Tuning a nanobody against an isochorismatase-like protein

An arginine juts from a loop at one side of this binding site, which continues across small and hydrophobic residues to a strand flanked by charges. The target is a bacterial isochorismatase-like domain-containing protein, and the binder is a nanobody. All structures and outcomes here are computed, with none measured at the bench.

Target: MARRSLLLLIDFQARLMPVLSGGTEAINSAIWLGGIAQALEIPVWLTEHCPDKLGASAPMTHLLSERTRCFTKRSFSALDAQDFRKALEQSGCDQLVVCGAEAHVCVMQTVLSLCGAGYRVALVADGVASRRPREAALGVARCEAAGASIVSAEMVAYEWLGCADHVLFGDIHRRYLKPRAAEHLTFPGLGG

Starting nanobody: QVQLVESGGGLVQPGGSLRLSCAASGSISSNDLMGWYRQAPGEQRESVASMIDEDIIYYADSVKGRFTISRDNAKNTVALQMNSLKPEDTAVYYCHAFVSGRSESLIYWGQGTQVTVSS

A model of the two together, with the target as the first chain:
Amino acid sequence: MARRSLLLLIDFQARLMPVLSGGTEAINSAIWLGGIAQALEIPVWLTEHCPDKLGASAPMTHLLSERTRCFTKRSFSALDAQDFRKALEQSGCDQLVVCGAEAHVCVMQTVLSLCGAGYRVALVADGVASRRPREAALGVARCEAAGASIVSAEMVAYEWLGCADHVLFGDIHRRYLKPRAAEHLTFPGLGG
Amino acid sequence: QVQLVESGGGLVQPGGSLRLSCAASGSISSNDLMGWYRQAPGEQRESVASMIDEDIIYYADSVKGRFTISRDNAKNTVALQMNSLKPEDTAVYYCHAFVSGRSESLIYWGQGTQVTVSS
Repeated sequence: MARRSLLLLIDFQARLMPVLSGGTEAINSAIWLGGIAQALEIPVWLTEHCPDKLGASAPMTHLLSERTRCFTKRSFSALDAQDFRKALEQSGCDQLVVCGAEAHVCVMQTVLSLCGAGYRVALVADGVASRRPREAALGVARCEAAGASIVSAEMVAYEWLGCADHVLFGDIHRRYLKPRAAEHLTFPGLGG
Repeated sequence: QVQLVESGGGLVQPGGSLRLSCAASGSISSNDLMGWYRQAPGEQRESVASMIDEDIIYYADSVKGRFTISRDNAKNTVALQMNSLKPEDTAVYYCHAFVSGRSESLIYWGQGTQVTVSS
């Protein structure tokens, strides 16, 4: 599933994060998965909603590189931003793995638009959050009903690797998979 | 277009202090992120400290309490005061800006300044 995959991190903006239930956990899962994506040379793109009001994606500083792209928008669906839509069409990617906030607003509307446009969408339940846990759960359920796969960040990491003989498996296991295996994780996109 | 120029690196003994400064040319607003990354030989580049406006500040755990980031929006500068320096702080330090555009935000890096902490 790594072939033609893209990790999309929606609106992890500094002035939004303090009001989210489970926001820190969602950020940590997104950063963890983003590090793996970068190691596997899978594109990592960001969106920012009205950055003049919500600020830059400061929580994502760990993932910023010369290859990182970040699209600004004022629409709730990122696909309604013309430059994002065109870049995505030109990317050749047909699967999007989605983290972000809020799960029931920009994330949901983006996922619905992506599914309607024929993209395969995997929505990362431990990588999304909303102000209220029940809003996140409703947003995720709405995305699933629209055809998105609801996954964990760990599911995505293993699907991208595909097998233990992957040339980067040993390095990714040591740096990412093993340390996280002992952590107590929550899934803000599932209500807690 | 934004250009970032770092200064203030150098050689210092353990326990000493250095102040890094970064001057930005071009359009940067108070809501844009400015900060510092570092890269030690053989290591991946890591975030050290970053700042939006004067009120949103992030530090790496390894530098909390020892390093202080500050920003002068009128002069378009960001500074990193590094106290109680340790040999493991030895790295090339890069100024960084994440600048919002109309349709895409852009990531800018300086050329880096060497900081060496050794006896």

Numbering runs sequentially along each chain, without an antibody scheme. Each trial mutates the best design so far, called the parent sequence.

What happens with D53Q and Y58G, both in CDR2? The modelled interface deteriorates sharply, leaving no reliable pose. In the parent sequence, Asp53 forms a salt bridge with the target's Arg15, and Tyr58 rests on its Ala58. Losing either the charge or the ring could be responsible.

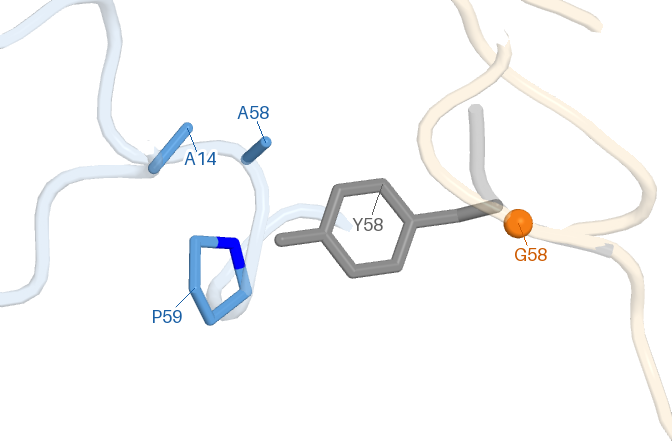
Y58G near target Ala14, Ala58 and Pro59, with the old side chain gray, the new orange and target residues blue. The close-ups each come from a single predicted structure, whose polar contacts are dashed; the description keeps to bonds found in a majority of the models.

How do F98L and E104Q fare in CDR3? The modelled interface improves, and both are kept. Phe98 touches target Glu48, Ala56, Ser57, Leu64 and Cys70, whereas leucine retains only Leu64. Gln104 trades a salt bridge to target Arg69 for a hydrogen bond and also meets Phe71. Either mutation may help, but fewer contacts need not mean a poorer design.

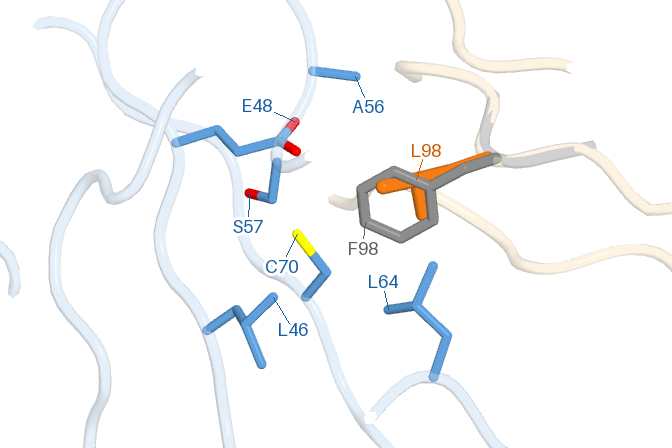
F98L among target Glu48, Ala56, Leu64 and Cys70.

What about D55Q in CDR2 with S105R in CDR3? The modelled interface deteriorates badly. Asp55 only grazes target Arg15, and glutamine finds no lasting partner. Arg105 turns serine's hydrogen bond to target Glu48 into a salt bridge, but the binder's Ile56 loses target Ala14 and Arg15. The bulky arginine may be levering CDR2 away.

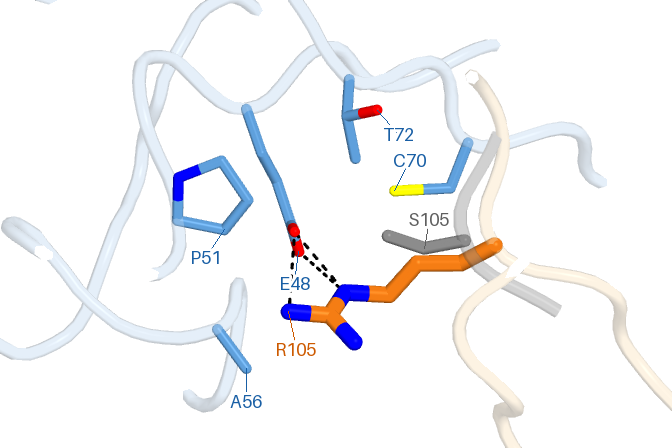
S105R beside target Glu48, Ala56 and Cys70.

Where do L33F in CDR1 and S100E in CDR3 lead? To a steep deterioration of the modelled interface, with no dependable pose. Leu33 lies against target Ala58 and Ser100 against Pro51. Both replacements are larger, and the glutamate may also be repelled by nearby target Glu48.

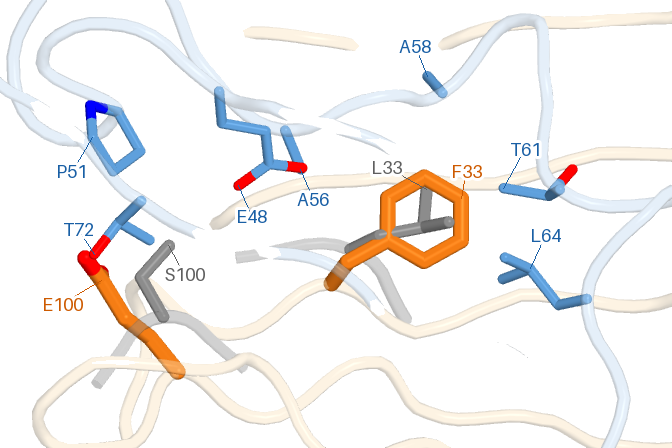
L33F and S100E near target Glu48, Pro51 and Ala58.

And N31Q in CDR1 with S103Y in CDR3? The modelled interface deteriorates greatly. Asn31 hydrogen-bonds to target Arg15 and the backbones of Asp52 and Ala56. The longer glutamine only brushes this loop, and the binder's Asp53 loses its salt bridge. Tyr103 keeps its backbone bonds to target Thr72 but drops a hydrogen bond to Asp83. The wider losses suggest position 31 matters more.

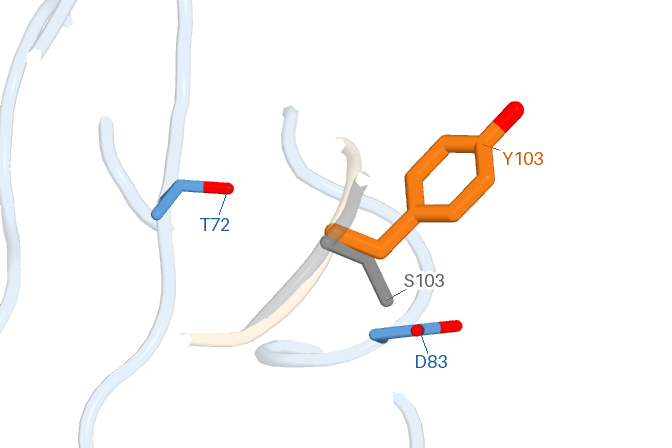
S103Y beside target Thr72 and Asp83.

What do Q104R and I107L do in CDR3? They improve the modelled interface and join the parent sequence. Arg104 gives up the hydrogen bond to target Arg69, stays on Phe71 and forms a salt bridge with Asp83, which loses its hydrogen bond from binder Ser103. The bridge may outweigh repulsion from Arg69. Leu107 could contribute too, keeping target Leu64 while exchanging Thr68 for Ser65.

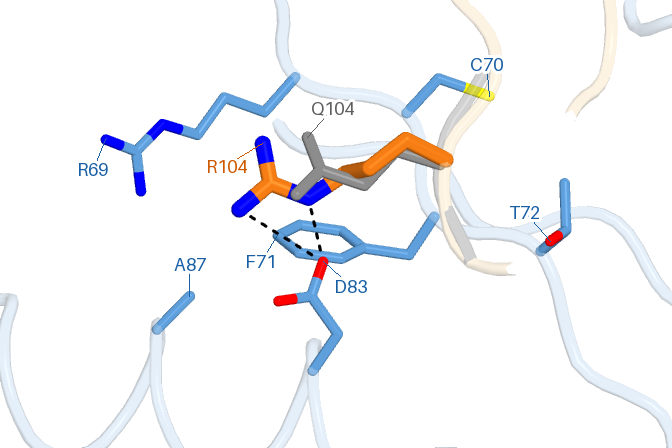
Q104R among target Arg69, Phe71 and Asp83.

How does the design respond to I52R in CDR2 and R104W? Its modelled interface deteriorates severely, and no trustworthy pose emerges. Ile52 sits among target Ala14, Ala56 and Ala58, probably poor company for a long, charged side chain. Tryptophan, meanwhile, cannot form Arg104's salt bridge.

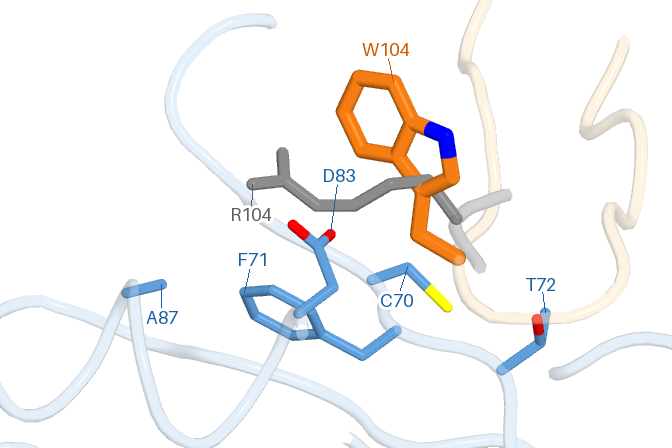
R104W near target Phe71 and Asp83, with the variant laid onto the earlier design's pose.

What follows from I52V and S103T? An improvement in the modelled interface, so both carry forward. Valine keeps only Ala14 of those target alanines, while binder Ser50 gains contact with target Thr61. Thr103 meets target Thr72 and Asp83 just as serine does. Slightly closer seating is possible, though the contacts offer no clear explanation.

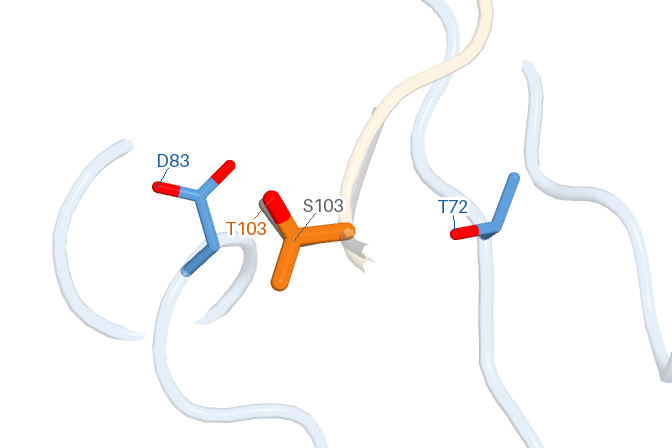
S103T beside target Thr72 and Asp83.

What is the effect of D53T and L98G? The modelled interface deteriorates markedly as the pose shifts. Thr53 merely skims target Arg15, without a salt bridge, and Gly98 loses target Leu64. The binder's Asn31 and Leu33 also shed contacts, and new ones with target Pro18 and Pro59 evidently fail to compensate.

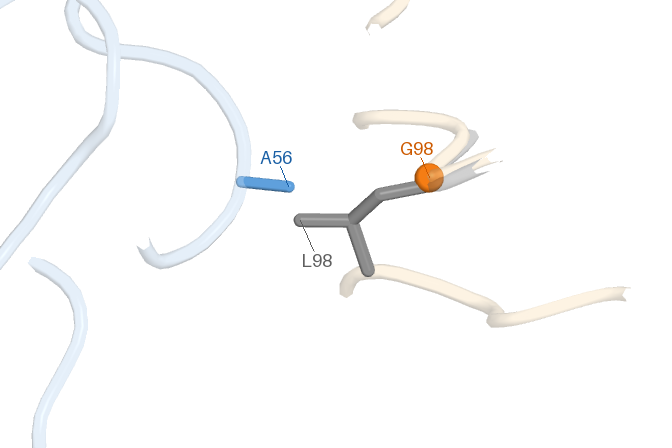
L98G near target Ala56, with the old binder laid onto the new pose.

How about S30R in CDR1 with I57A in CDR2? The modelled interface is essentially unchanged, so the parent sequence stays. Neither position holds a steady contact with the target before or after, which probably explains the tolerance.

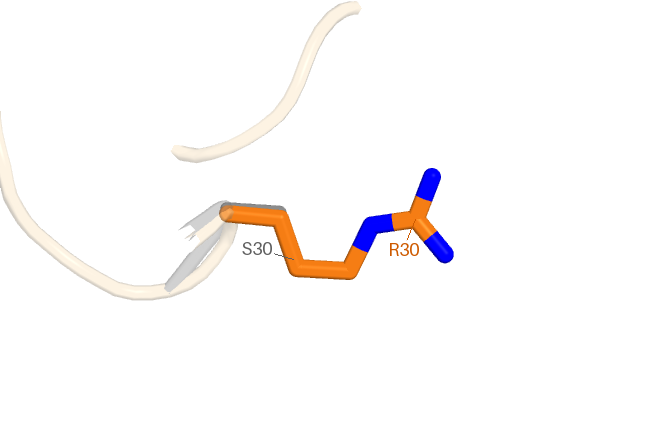
S30R, with no target residue close enough to be drawn.

And I57A paired with S100A? Again the modelled interface holds about level, and neither is kept. Position 57 remains off the target, and alanine rests on target Pro51 as Ser100 does, so the hydroxyl appears dispensable.

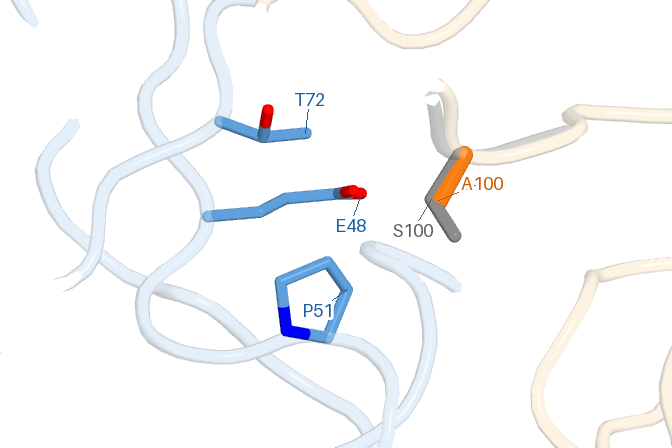
S100A near target Glu48, Pro51 and Thr72.

What do R104N and S105N bring? The modelled interface deteriorates drastically, with no credible pose. Asparagine lacks the charge and reach that Arg104 offers target Asp83. Ser105 bonds to target Glu48 and pairs its backbone with Cys70, a spot that may be too snug for anything larger.

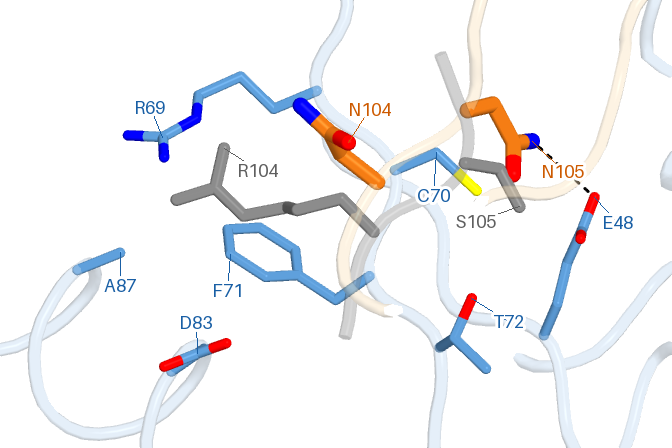
R104N and S105N near target Glu48, Cys70, Phe71 and Asp83.

Where does S30R with R102E in CDR3 leave things? The modelled interface hardly changes, and the parent sequence stands. Arg30 now lies near the like-charged target Arg15. Position 102 bonds to target Thr72 through its backbone, which may be why reversing its charge matters so little.

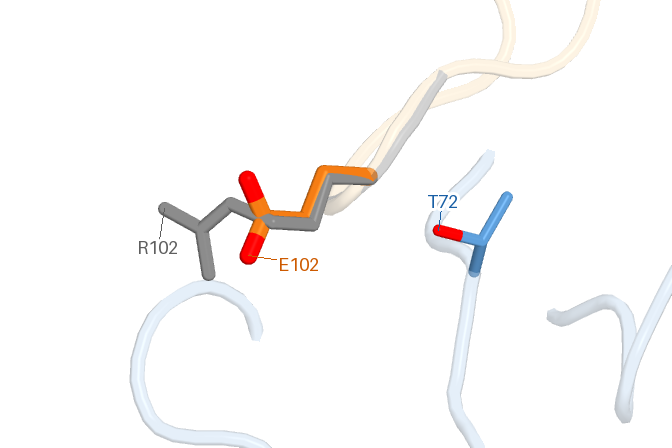
R102E beside target Thr72.

What comes of V52I and L98P? A large deterioration of the modelled interface, without a convincing pose. Val52 touches target Ala14, and Leu98 touches Leu64. Isoleucine at 52 is accommodated in earlier designs, so suspicion falls on proline, which constrains the backbone and could distort CDR3.

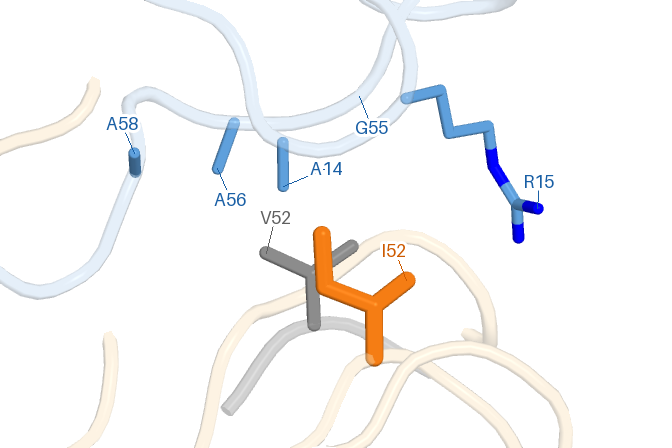
V52I near target Ala14, Ala56 and Ala58.

How do L33R and S100A turn out? The modelled interface deteriorates heavily, and the pose is uncertain. Since S100A is tolerated alongside I57A, the likelier cause is Arg33, which puts a charge where leucine meets the nonpolar target Ala58.

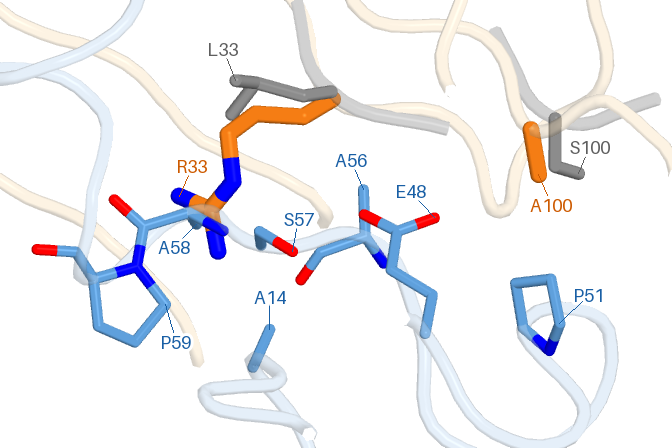
L33R and S100A near target Pro51 and Ala58, with the variant laid onto the earlier design's pose.

What happens with N31Y and R104L? The modelled interface deteriorates substantially. Tyr31 leans on target Pro51 and Asp52 but lacks asparagine's side-chain hydrogen bonds. Leu104 keeps target Phe71 but loses the Asp83 salt bridge. Hydrophobic contact seems a poor substitute at one or both positions.

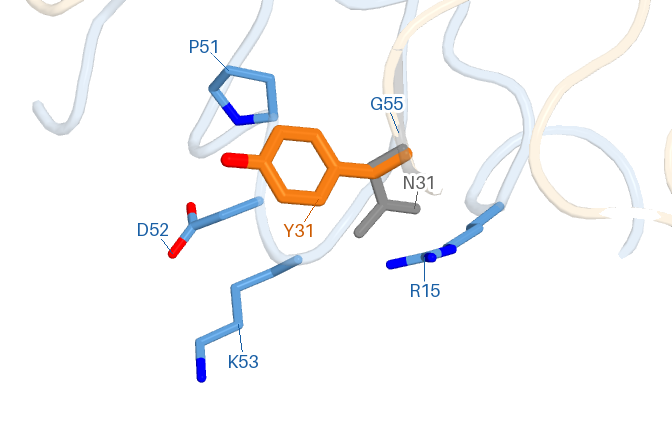
N31Y near target Arg15, Pro51 and Asp52.

What about L98Y and R102L? They deteriorate the modelled interface considerably. Tyr98 touches target Cys70 as well as Leu64, but binder Ser47 and Ser50 lose target Thr61, and Arg104 leaves Phe71. Leu102 keeps its backbone bond to target Thr72, so the ring at 98 is the likelier disturbance.

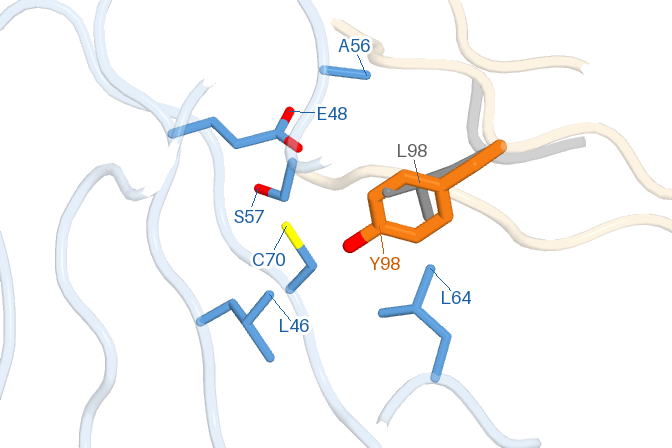
L98Y among target Glu48, Leu64 and Cys70.

The best design carries I52V, F98L, S103T, E104R and I107L. Its modelled interface is confidently predicted and greatly improved over the start.

Final nanobody: QVQLVESGGGLVQPGGSLRLSCAASGSISSNDLMGWYRQAPGEQRESVASMVDEDIIYYADSVKGRFTISRDNAKNTVALQMNSLKPEDTAVYYCHALVSGRTRSLLYWGQGTQVTVSS

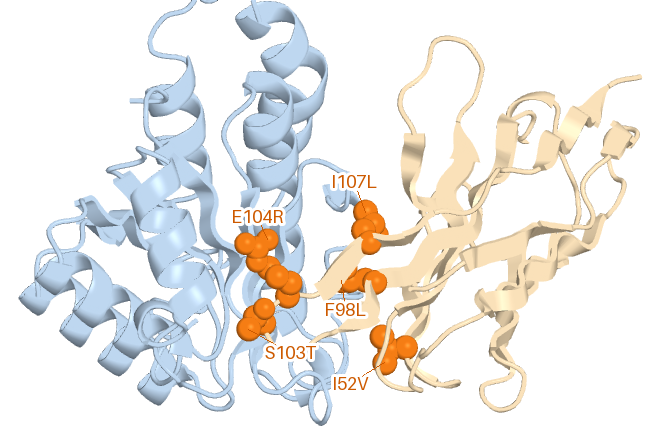
The final complex, with the target pale blue, the binder pale orange and side chains that differ from the start as orange spheres.

What does this target want? Because mutations come in pairs, preferences at single positions are inferences. At the target's Arg15 loop, the predictions favor a binder with Asn31 for hydrogen bonds and Asp53 for a salt bridge. Across target Ala14, Ala58 and Leu64, they favor modest aliphatic side chains: Leu33, Val52, Leu98 and Leu107, with Tyr58 alongside. Along target Cys70 to Thr72, they favor CDR3 backbone pairing, with small Thr103 and Ser105, and Arg104 reaching over target Phe71 to Asp83.

Binder positions 30 and 57 look permissive, 100 accepts alanine and 102 glutamate. The predictions argue against arginine at 33 or 52, larger residues at 31 or 105, glycine, proline or a ring at 98, and giving up the salt bridges from 53 and 104.